Nanobody designs against antitoxin HicB

The target is the bacterial antitoxin HicB: MLTYKDYIAKISFDEDENIFHGEIINLRDVITFQGSSVDELKKAFVESVDDYLNFCKTRNEKPDTPLNGFVSLQIPLDTQKKLYNAAKLSGKEFDEWAVDTLQKQAVV

The starting nanobody, numbered sequentially along its chain, is: EVQLVESGGGLVQAGGSLRLFCAASGFTVSDAKMAWLRQAPGKRREWVALIRDNGGKFYADSVKDRFTISRDNAKNTVSLQMNSLKPEDTAIYFCARMGRYRADLWGQGTQVTVSS

Predicted starting complex, target first:
Amino acid sequence: MLTYKDYIAKISFDEDENIFHGEIINLRDVITFQGSSVDELKKAFVESVDDYLNFCKTRNEKPDTPLNGFVSLQIPLDTQKKLYNAAKLSGKEFDEWAVDTLQKQAVV
Amino acid sequence: EVQLVESGGGLVQAGGSLRLFCAASGFTVSDAKMAWLRQAPGKRREWVALIRDNGGKFYADSVKDRFTISRDNAKNTVSLQMNSLKPEDTAIYFCARMGRYRADLWGQGTQVTVSS
């Protein structure tokens, strides 16, 4: 993944056009860029972030960031019931229990 | 006047198909990077499909192999063929002209509702 000023890009390659396509993730706005080489792609990424930040500044709006402490998960209903029951048995609110559990499983 | 007008939205059952159309006026679609975006209630706008001025096409992973973007240069339109529709495809779909990095023009959108 490419990163710049805490923004993260998802990159894909189009074999038919022999070009890279990039998208900045988890923004309210849609930001895309392309490059025909790694160097062009990296330059386009940096420019797209700076363009987004300037756009937000011009509109007097706070920019979004991709990593903002929020995650949305689609969970099978049966599993969701089990997770809520586990949190209840622990005596914690669901959000607190879930964060604690995820922190214990996260290894970096 | 530069403008985009979407059409073709409606109610369809899951597994069905719809074709959206986008008529452009005031500029030539083949000279531009064009996209379809969508927004479901309470969710962020997301990119769906994009066609470059040279004809190159890109799709979001969630719609790849189900949706096809195309353009008709003679009619100055862009279309989105949507097959194998799912309830999660329910959204307002916007046709957009992409500037260098961001959309600089879009229309009012067309509602697509996929019932289970």

All structures and binding outcomes here are computed predictions, not measurements.

The first design makes the swap Arg102Thr in CDR3 of the starting nanobody, which serves as the reference. The starting model has no reliable placement on HicB, so Arg102 has no known partners. Predicted affinity falls, and the swap is dropped. The variant's placement is also uncertain, leaving no contacts to explain the change.

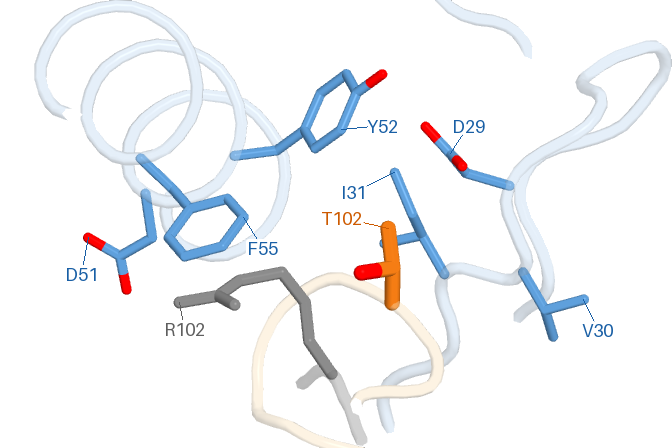
Arg102Thr with target Ile31, Asp51, Tyr52 and Phe55, showing the old side chain in gray, the new one in orange and target residues in blue. Only one of the repeated predictions is pictured each time, with dashes for its possible hydrogen bonds; the discussion ignores those that don't recur across predictions.

Asn54His changes a CDR2 residue whose partners are likewise unknown. This design is predicted to bind more weakly and is set aside. It too lacks a dependable pose, so the cause is unclear.

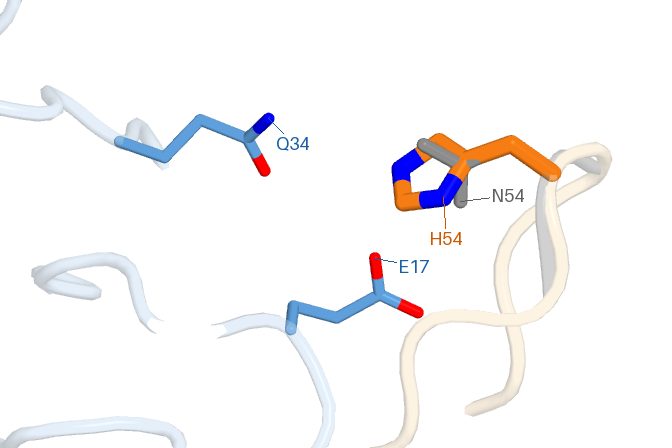
Asn54His with target Glu17 and Gln34, the old binder overlaid on the new pose.

Ala103Pro alters CDR3, again at a residue with no assignable contacts. The modelled interaction gets stronger, and this design becomes the reference. A defined pose emerges, in which Pro103 only grazes target Val30. Proline restricts the backbone, so it may help by holding the loop in a suitable shape.

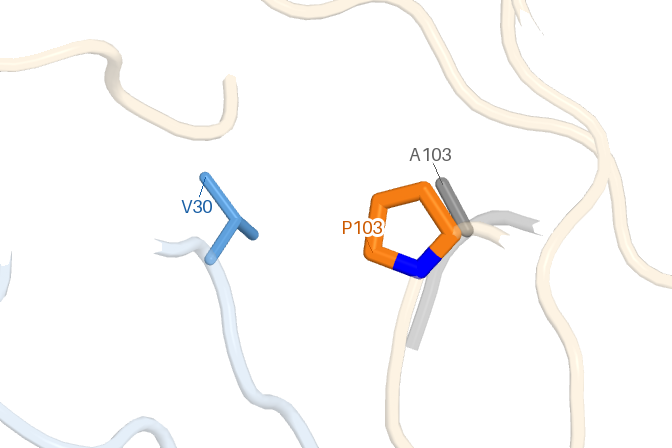
Ala103Pro with target Val30.

Arg102Asn replaces an arginine that now lies against target Ile31, Tyr52 and Phe55 and forms a salt bridge with target Asp51. Predicted affinity falls sharply, and Arg102 stays. The model no longer places the binder reliably. Asparagine is probably too short and polar to cover this largely hydrophobic patch.

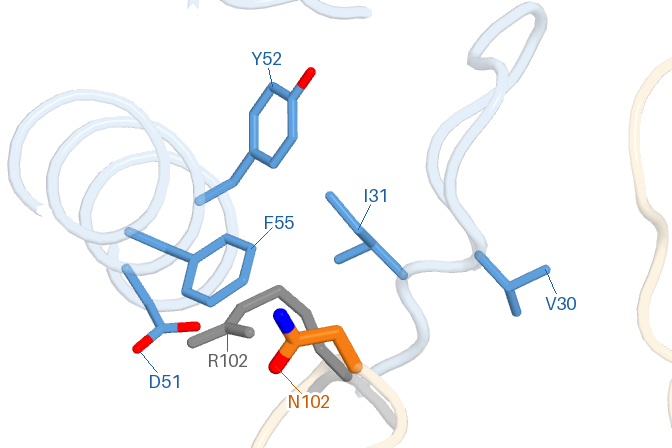
Arg102Asn overlaid on the earlier pose, with target Ile31, Asp51, Tyr52 and Phe55.

Tyr101Trp enlarges the neighbouring CDR3 residue. Tyr101 rests against target Phe33, Ala44, Glu47, Ser48 and Asp51, hydrogen-bonds to that Glu47, and makes a backbone-to-backbone hydrogen bond with target Thr32. The swap is expected to reduce affinity greatly and is discarded. No dependable pose remains, perhaps because the double ring is too bulky for the site.

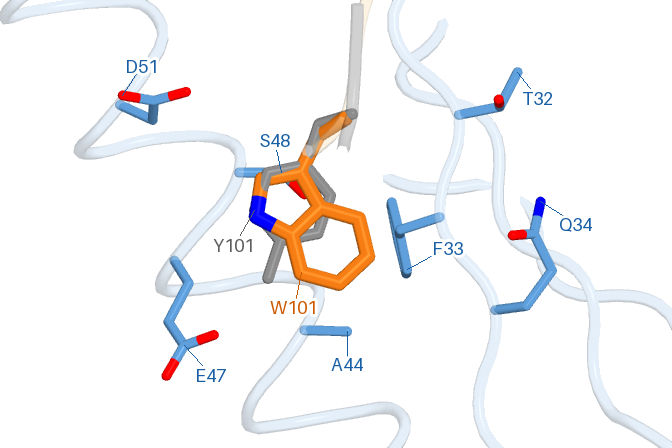
Tyr101Trp with target Thr32, Phe33, Ala44, Glu47, Ser48 and Asp51.

Tyr101Phe removes only the hydroxyl from that same ring, which lies between target Phe33 and the helix carrying Glu47. Predicted affinity is about unchanged, and the reference keeps tyrosine. Phe101 retains the backbone bond and most of the packing but loses the hydrogen bond to target Glu47, which gains a salt bridge with binder Arg100. The ring seems to matter more than the hydroxyl, though the new bridge may compensate.

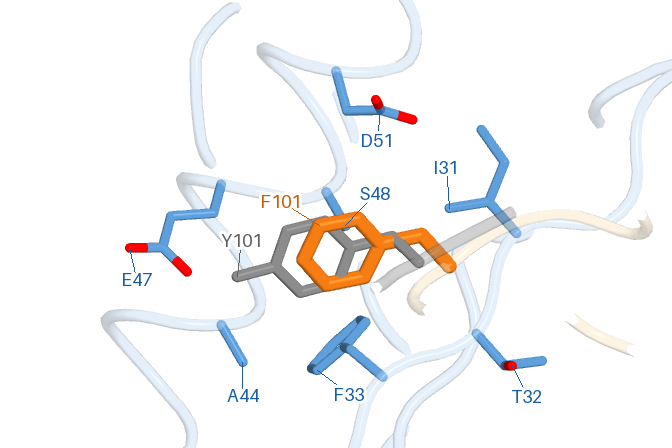
Tyr101Phe with target Thr32, Phe33, Glu47, Ser48 and Asp51.

The next design combines Phe58Thr and Pro103Leu. Phe58, in CDR2, covers target Asp14, Ile19, His21 and Gln34, while Pro103 brushes target Val30. The pair is predicted to bind much more weakly, and neither swap is kept. The pose becomes uncertain. Losing the aromatic surface, loosening CDR3, or both could be responsible.

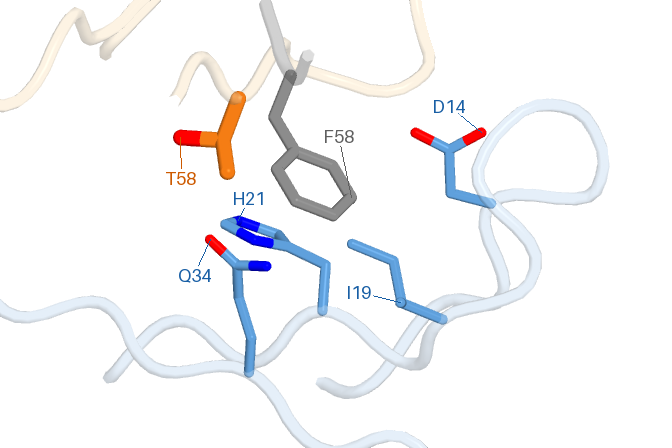
Phe58Thr with target Asp14, Ile19, His21 and Gln34.

Tyr101His puts a smaller, more polar ring in place of the tyrosine that meets target Thr32, Phe33 and the helix. The modelled interaction gets far weaker, so Tyr101 stays. With no reliable pose to inspect, one likely reading is that histidine cannot supply the hydrophobic packing of a six-membered ring.

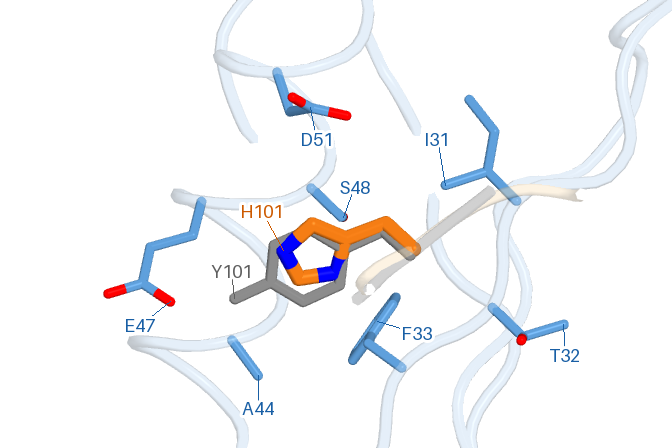
Tyr101His with target Thr32, Phe33, Glu47, Ser48 and Asp51.

Phe58Trp enlarges the ring that lies on target Asp14, Ile19, His21 and Gln34. Predicted affinity rises substantially, making this the new reference. Trp58 itself packs against only target His21. Binder Trp47, in the framework, trades its contact with His21 for target Val30 and Ile31. Binder Arg100 gains a salt bridge to target Glu47, while binder Asp61 loses one to target Lys10. The benefit may come from this reseating of the binder more than from the new ring's own contacts.

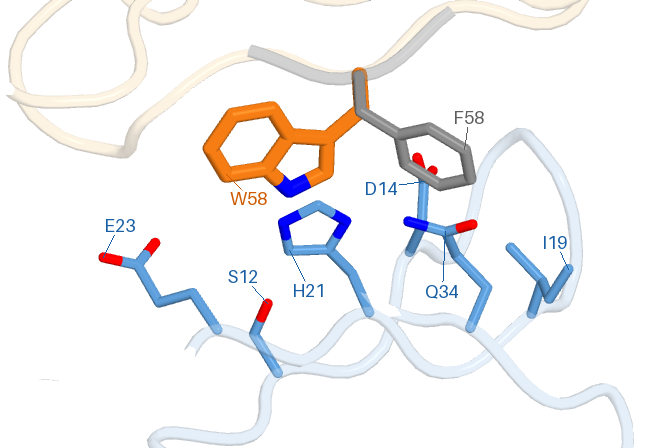
Phe58Trp with target Asp14, Ile19, His21 and Gln34.

Arg52Gln neutralizes a CDR2 residue that forms a salt bridge with target Glu17. The swap is predicted to diminish binding severely and is not adopted. The binder has no well-defined placement, which suggests that the charge pair helps anchor CDR2.

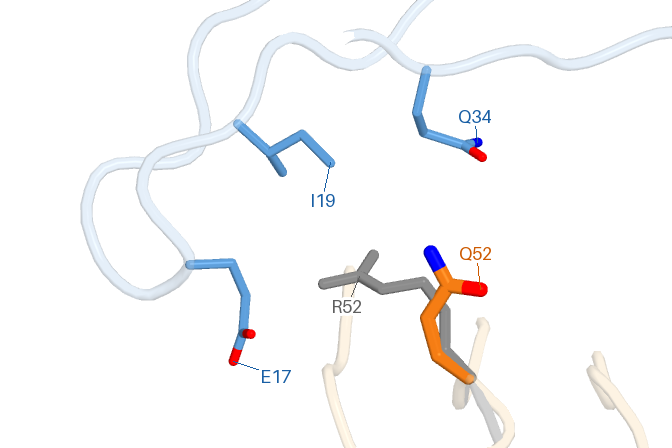
Arg52Gln overlaid on the earlier pose, with target Glu17, Ile19 and Gln34.

Tyr101Val substitutes a short, branched side chain for the ring touching target Phe33, Glu47, Ser48 and Asp51. This design is predicted to bind far more weakly and is dropped. Its pose is unreliable. Hydrophobicity alone appears insufficient, as valine lacks the ring's reach and flat face.

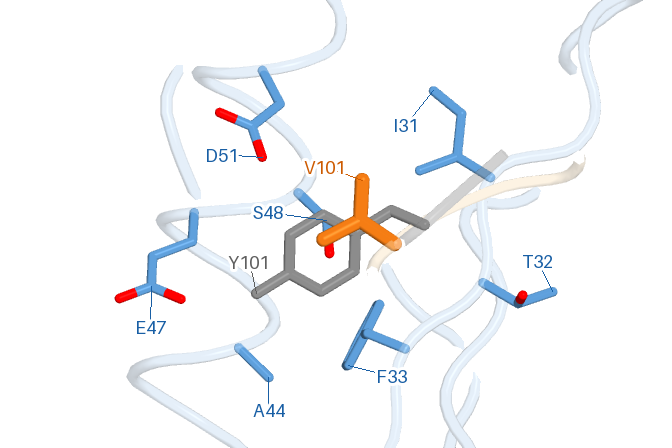
Tyr101Val with target Phe33, Glu47, Ser48 and Asp51.

Arg102Asp reverses the charge of the residue that pairs with target Asp51 and packs against target Ile31, Tyr52 and Phe55. Predicted affinity falls steeply, and the reference stands. No settled pose is found. Aspartate would probably repel Asp51 while leaving the hydrophobic patch uncovered.

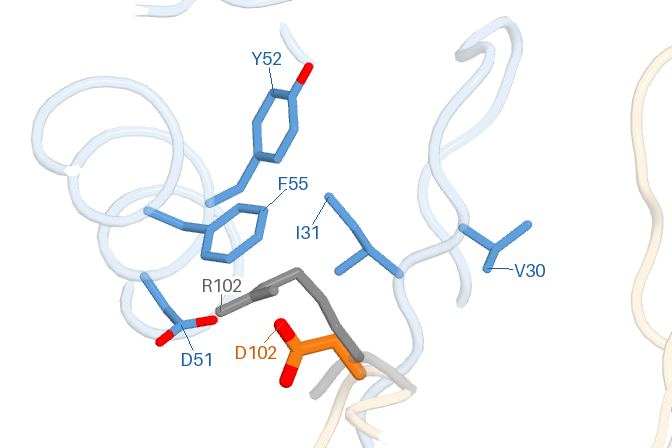
Arg102Asp overlaid on the earlier pose, with target Ile31, Asp51, Tyr52 and Phe55.

Leu50Thr shortens a CDR2 residue in light contact with target His21 and Thr32. The modelled interaction gets weaker, so leucine stays. Thr50 makes no consistent contact. Binder Trp47 returns from target Val30 and Ile31 to His21, and binder Arg52 loses its salt bridge, although binder Trp58 picks up target Asp14 and Ile19. Leucine may act as a spacer that positions its neighbours.

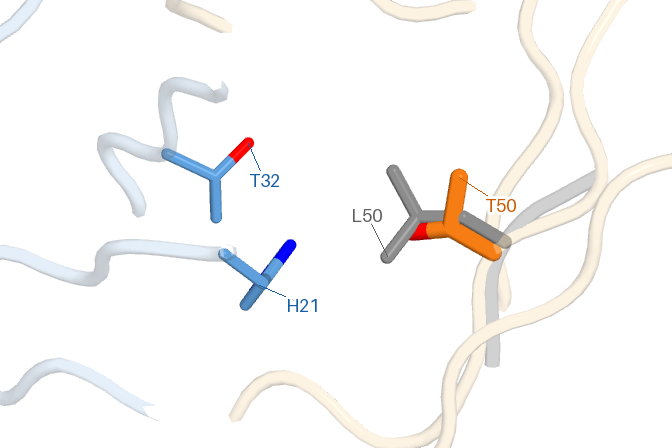
Leu50Thr with target His21 and Thr32.

Lys33Gln and Arg102Phe are made together. Lys33, in CDR1, hydrogen-bonds to target Gln34, and Arg102 covers target Ile31, Tyr52 and Phe55 while pairing with target Asp51. The combination is expected to enhance affinity, and both swaps enter the reference. Gln33 has no steady partner, whereas Phe102 packs against all of the arginine's former partners. An aromatic ring plausibly suits this patch, and the salt bridge appears dispensable, but neither swap can be credited alone.

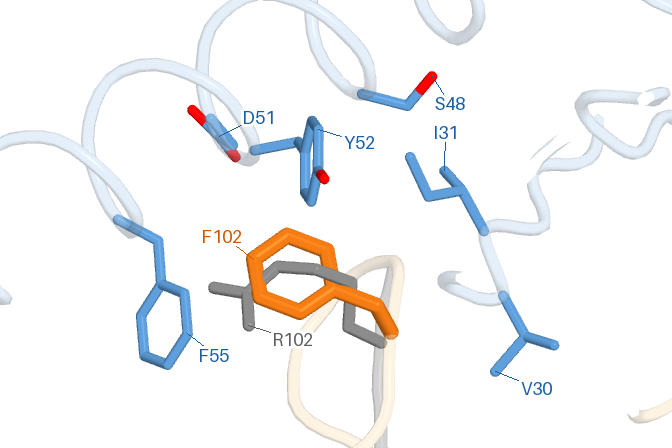
Arg102Phe with target Ile31, Asp51, Tyr52 and Phe55.

Another design pairs Leu50Tyr with Tyr101Ser. Leu50 skims target His21, Thr32 and Gln34, and Tyr101 spans target Phe33 and the helix. Predicted affinity falls a long way, and both swaps are discarded. Tyr50 packs against and hydrogen-bonds to target His21 and Gln34. Ser101 keeps the backbone bond to target Thr32 and hydrogen-bonds to target Ser48, but loses target Phe33, Glu47 and Asp51. The missing ring is a likely cause, given the other swaps at 101, though Tyr50 may contribute.

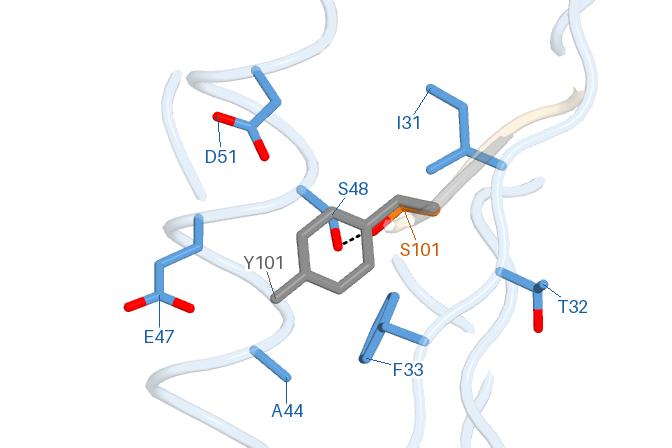
Tyr101Ser with target Thr32, Phe33, Glu47, Ser48 and Asp51.

Arg52Gln is now made in the updated reference, where Arg52 still pairs with target Glu17. It is again expected to reduce affinity greatly, and arginine stays. This time a pose is available, with Gln52 hydrogen-bonding to target Gln34. Binder Trp47 leaves target Val30 and Ile31, and binder Lys64 loses its salt bridge to target Asp16. A neutral hydrogen bond apparently cannot hold the binder as the charge pair does.

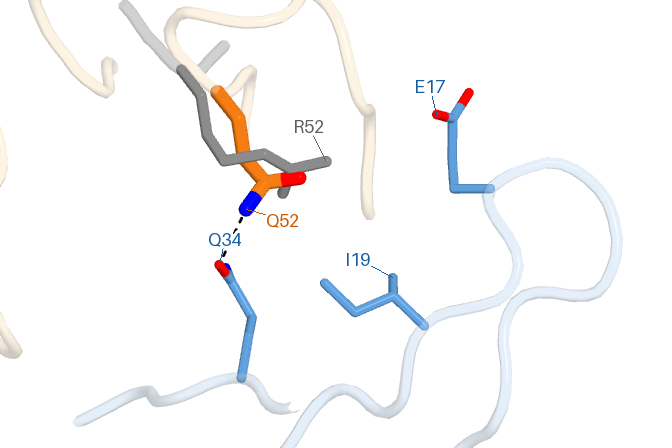
Arg52Gln with target Glu17, Ile19 and Gln34.

Gly56Asp adds a side chain at a CDR2 position that just reaches target Glu17. The design is predicted to bind more weakly and is not kept. Asp56 presses a negative charge against Glu17, which loses its salt bridge with binder Arg52. Repulsion is the likely cause.

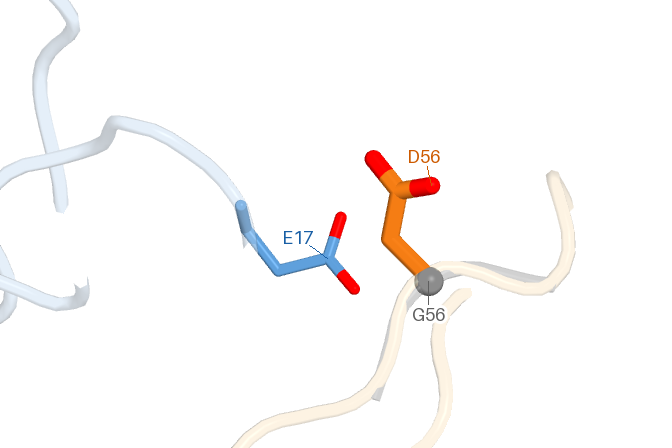
Gly56Asp with target Glu17.

Arg52Lys keeps the positive charge on the partner of target Glu17. The modelled interaction gets much weaker, and the reference is unchanged. Lys52 makes no bridge to Glu17 and only brushes target Gln34. Binder Trp47 also loses target Ile31, and binder Trp106 loses target Val30. Arginine's longer reach and forked guanidinium group seem to matter as well as its charge.

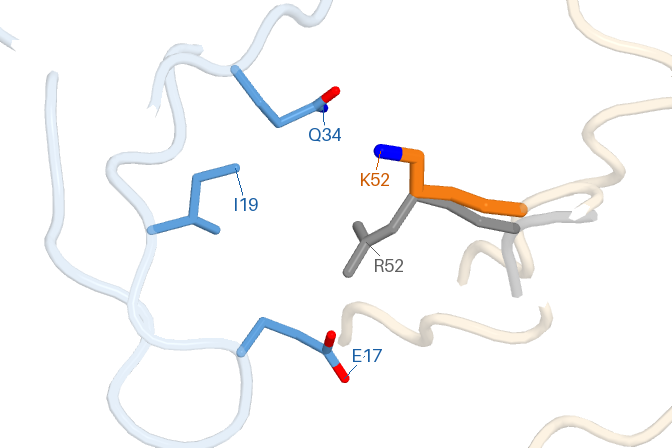
Arg52Lys with target Glu17, Ile19 and Gln34.

Phe102Pro replaces the ring lying on target Ile31, Asp51, Tyr52 and Phe55. The swap is predicted to diminish binding heavily and is dropped. The pose becomes unreliable. Proline probably cannot span the patch, and it may distort the loop beside binder Tyr101.

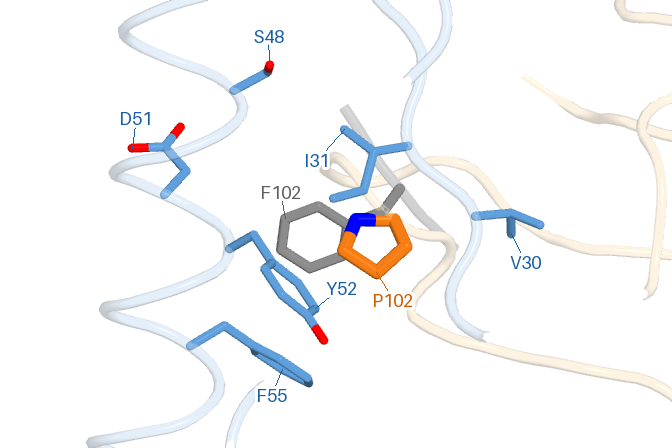
Phe102Pro overlaid on the earlier pose, with target Ile31, Asp51, Tyr52 and Phe55.

The best design overall carries Lys33Gln, Phe58Trp, Arg102Phe and Ala103Pro. It is predicted to bind far more tightly than the start, with moderate confidence in the modelled interface.

Its sequence is: EVQLVESGGGLVQAGGSLRLFCAASGFTVSDAQMAWLRQAPGKRREWVALIRDNGGKWYADSVKDRFTISRDNAKNTVSLQMNSLKPEDTAIYFCARMGRYFPDLWGQGTQVTVSS

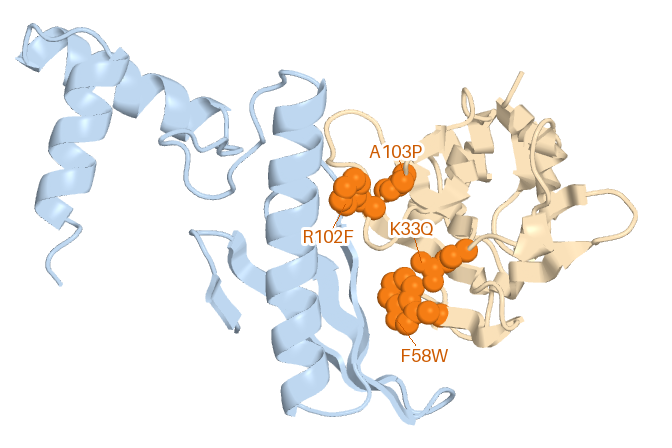
The final complex, with the target in pale blue, the binder in pale orange and side chains that differ from the start as orange spheres.

Against HicB, the predictions favor a CDR3 with tyrosine or phenylalanine at 101, packed between target Phe33 and the helix and backbone-bonded to target Thr32. At 102 they favor a large side chain over target Ile31, Tyr52 and Phe55, with phenylalanine in the best design, followed by proline at 103. In CDR2 they favor Arg52 facing target Glu17, Trp58 against target His21, and leucine at 50.

The surrounding contacts are not tested directly. Framework Leu37, Arg45, Trp47 and Trp106 gather around target Val30, while binder Arg100 and Lys64 pair with target Glu47 and Asp16, respectively. The predictions disfavor tryptophan, histidine or small residues at binder position 101, short polar residues or proline at 102, glutamine or even lysine at 52, and a negative charge at 56 next to target Glu17.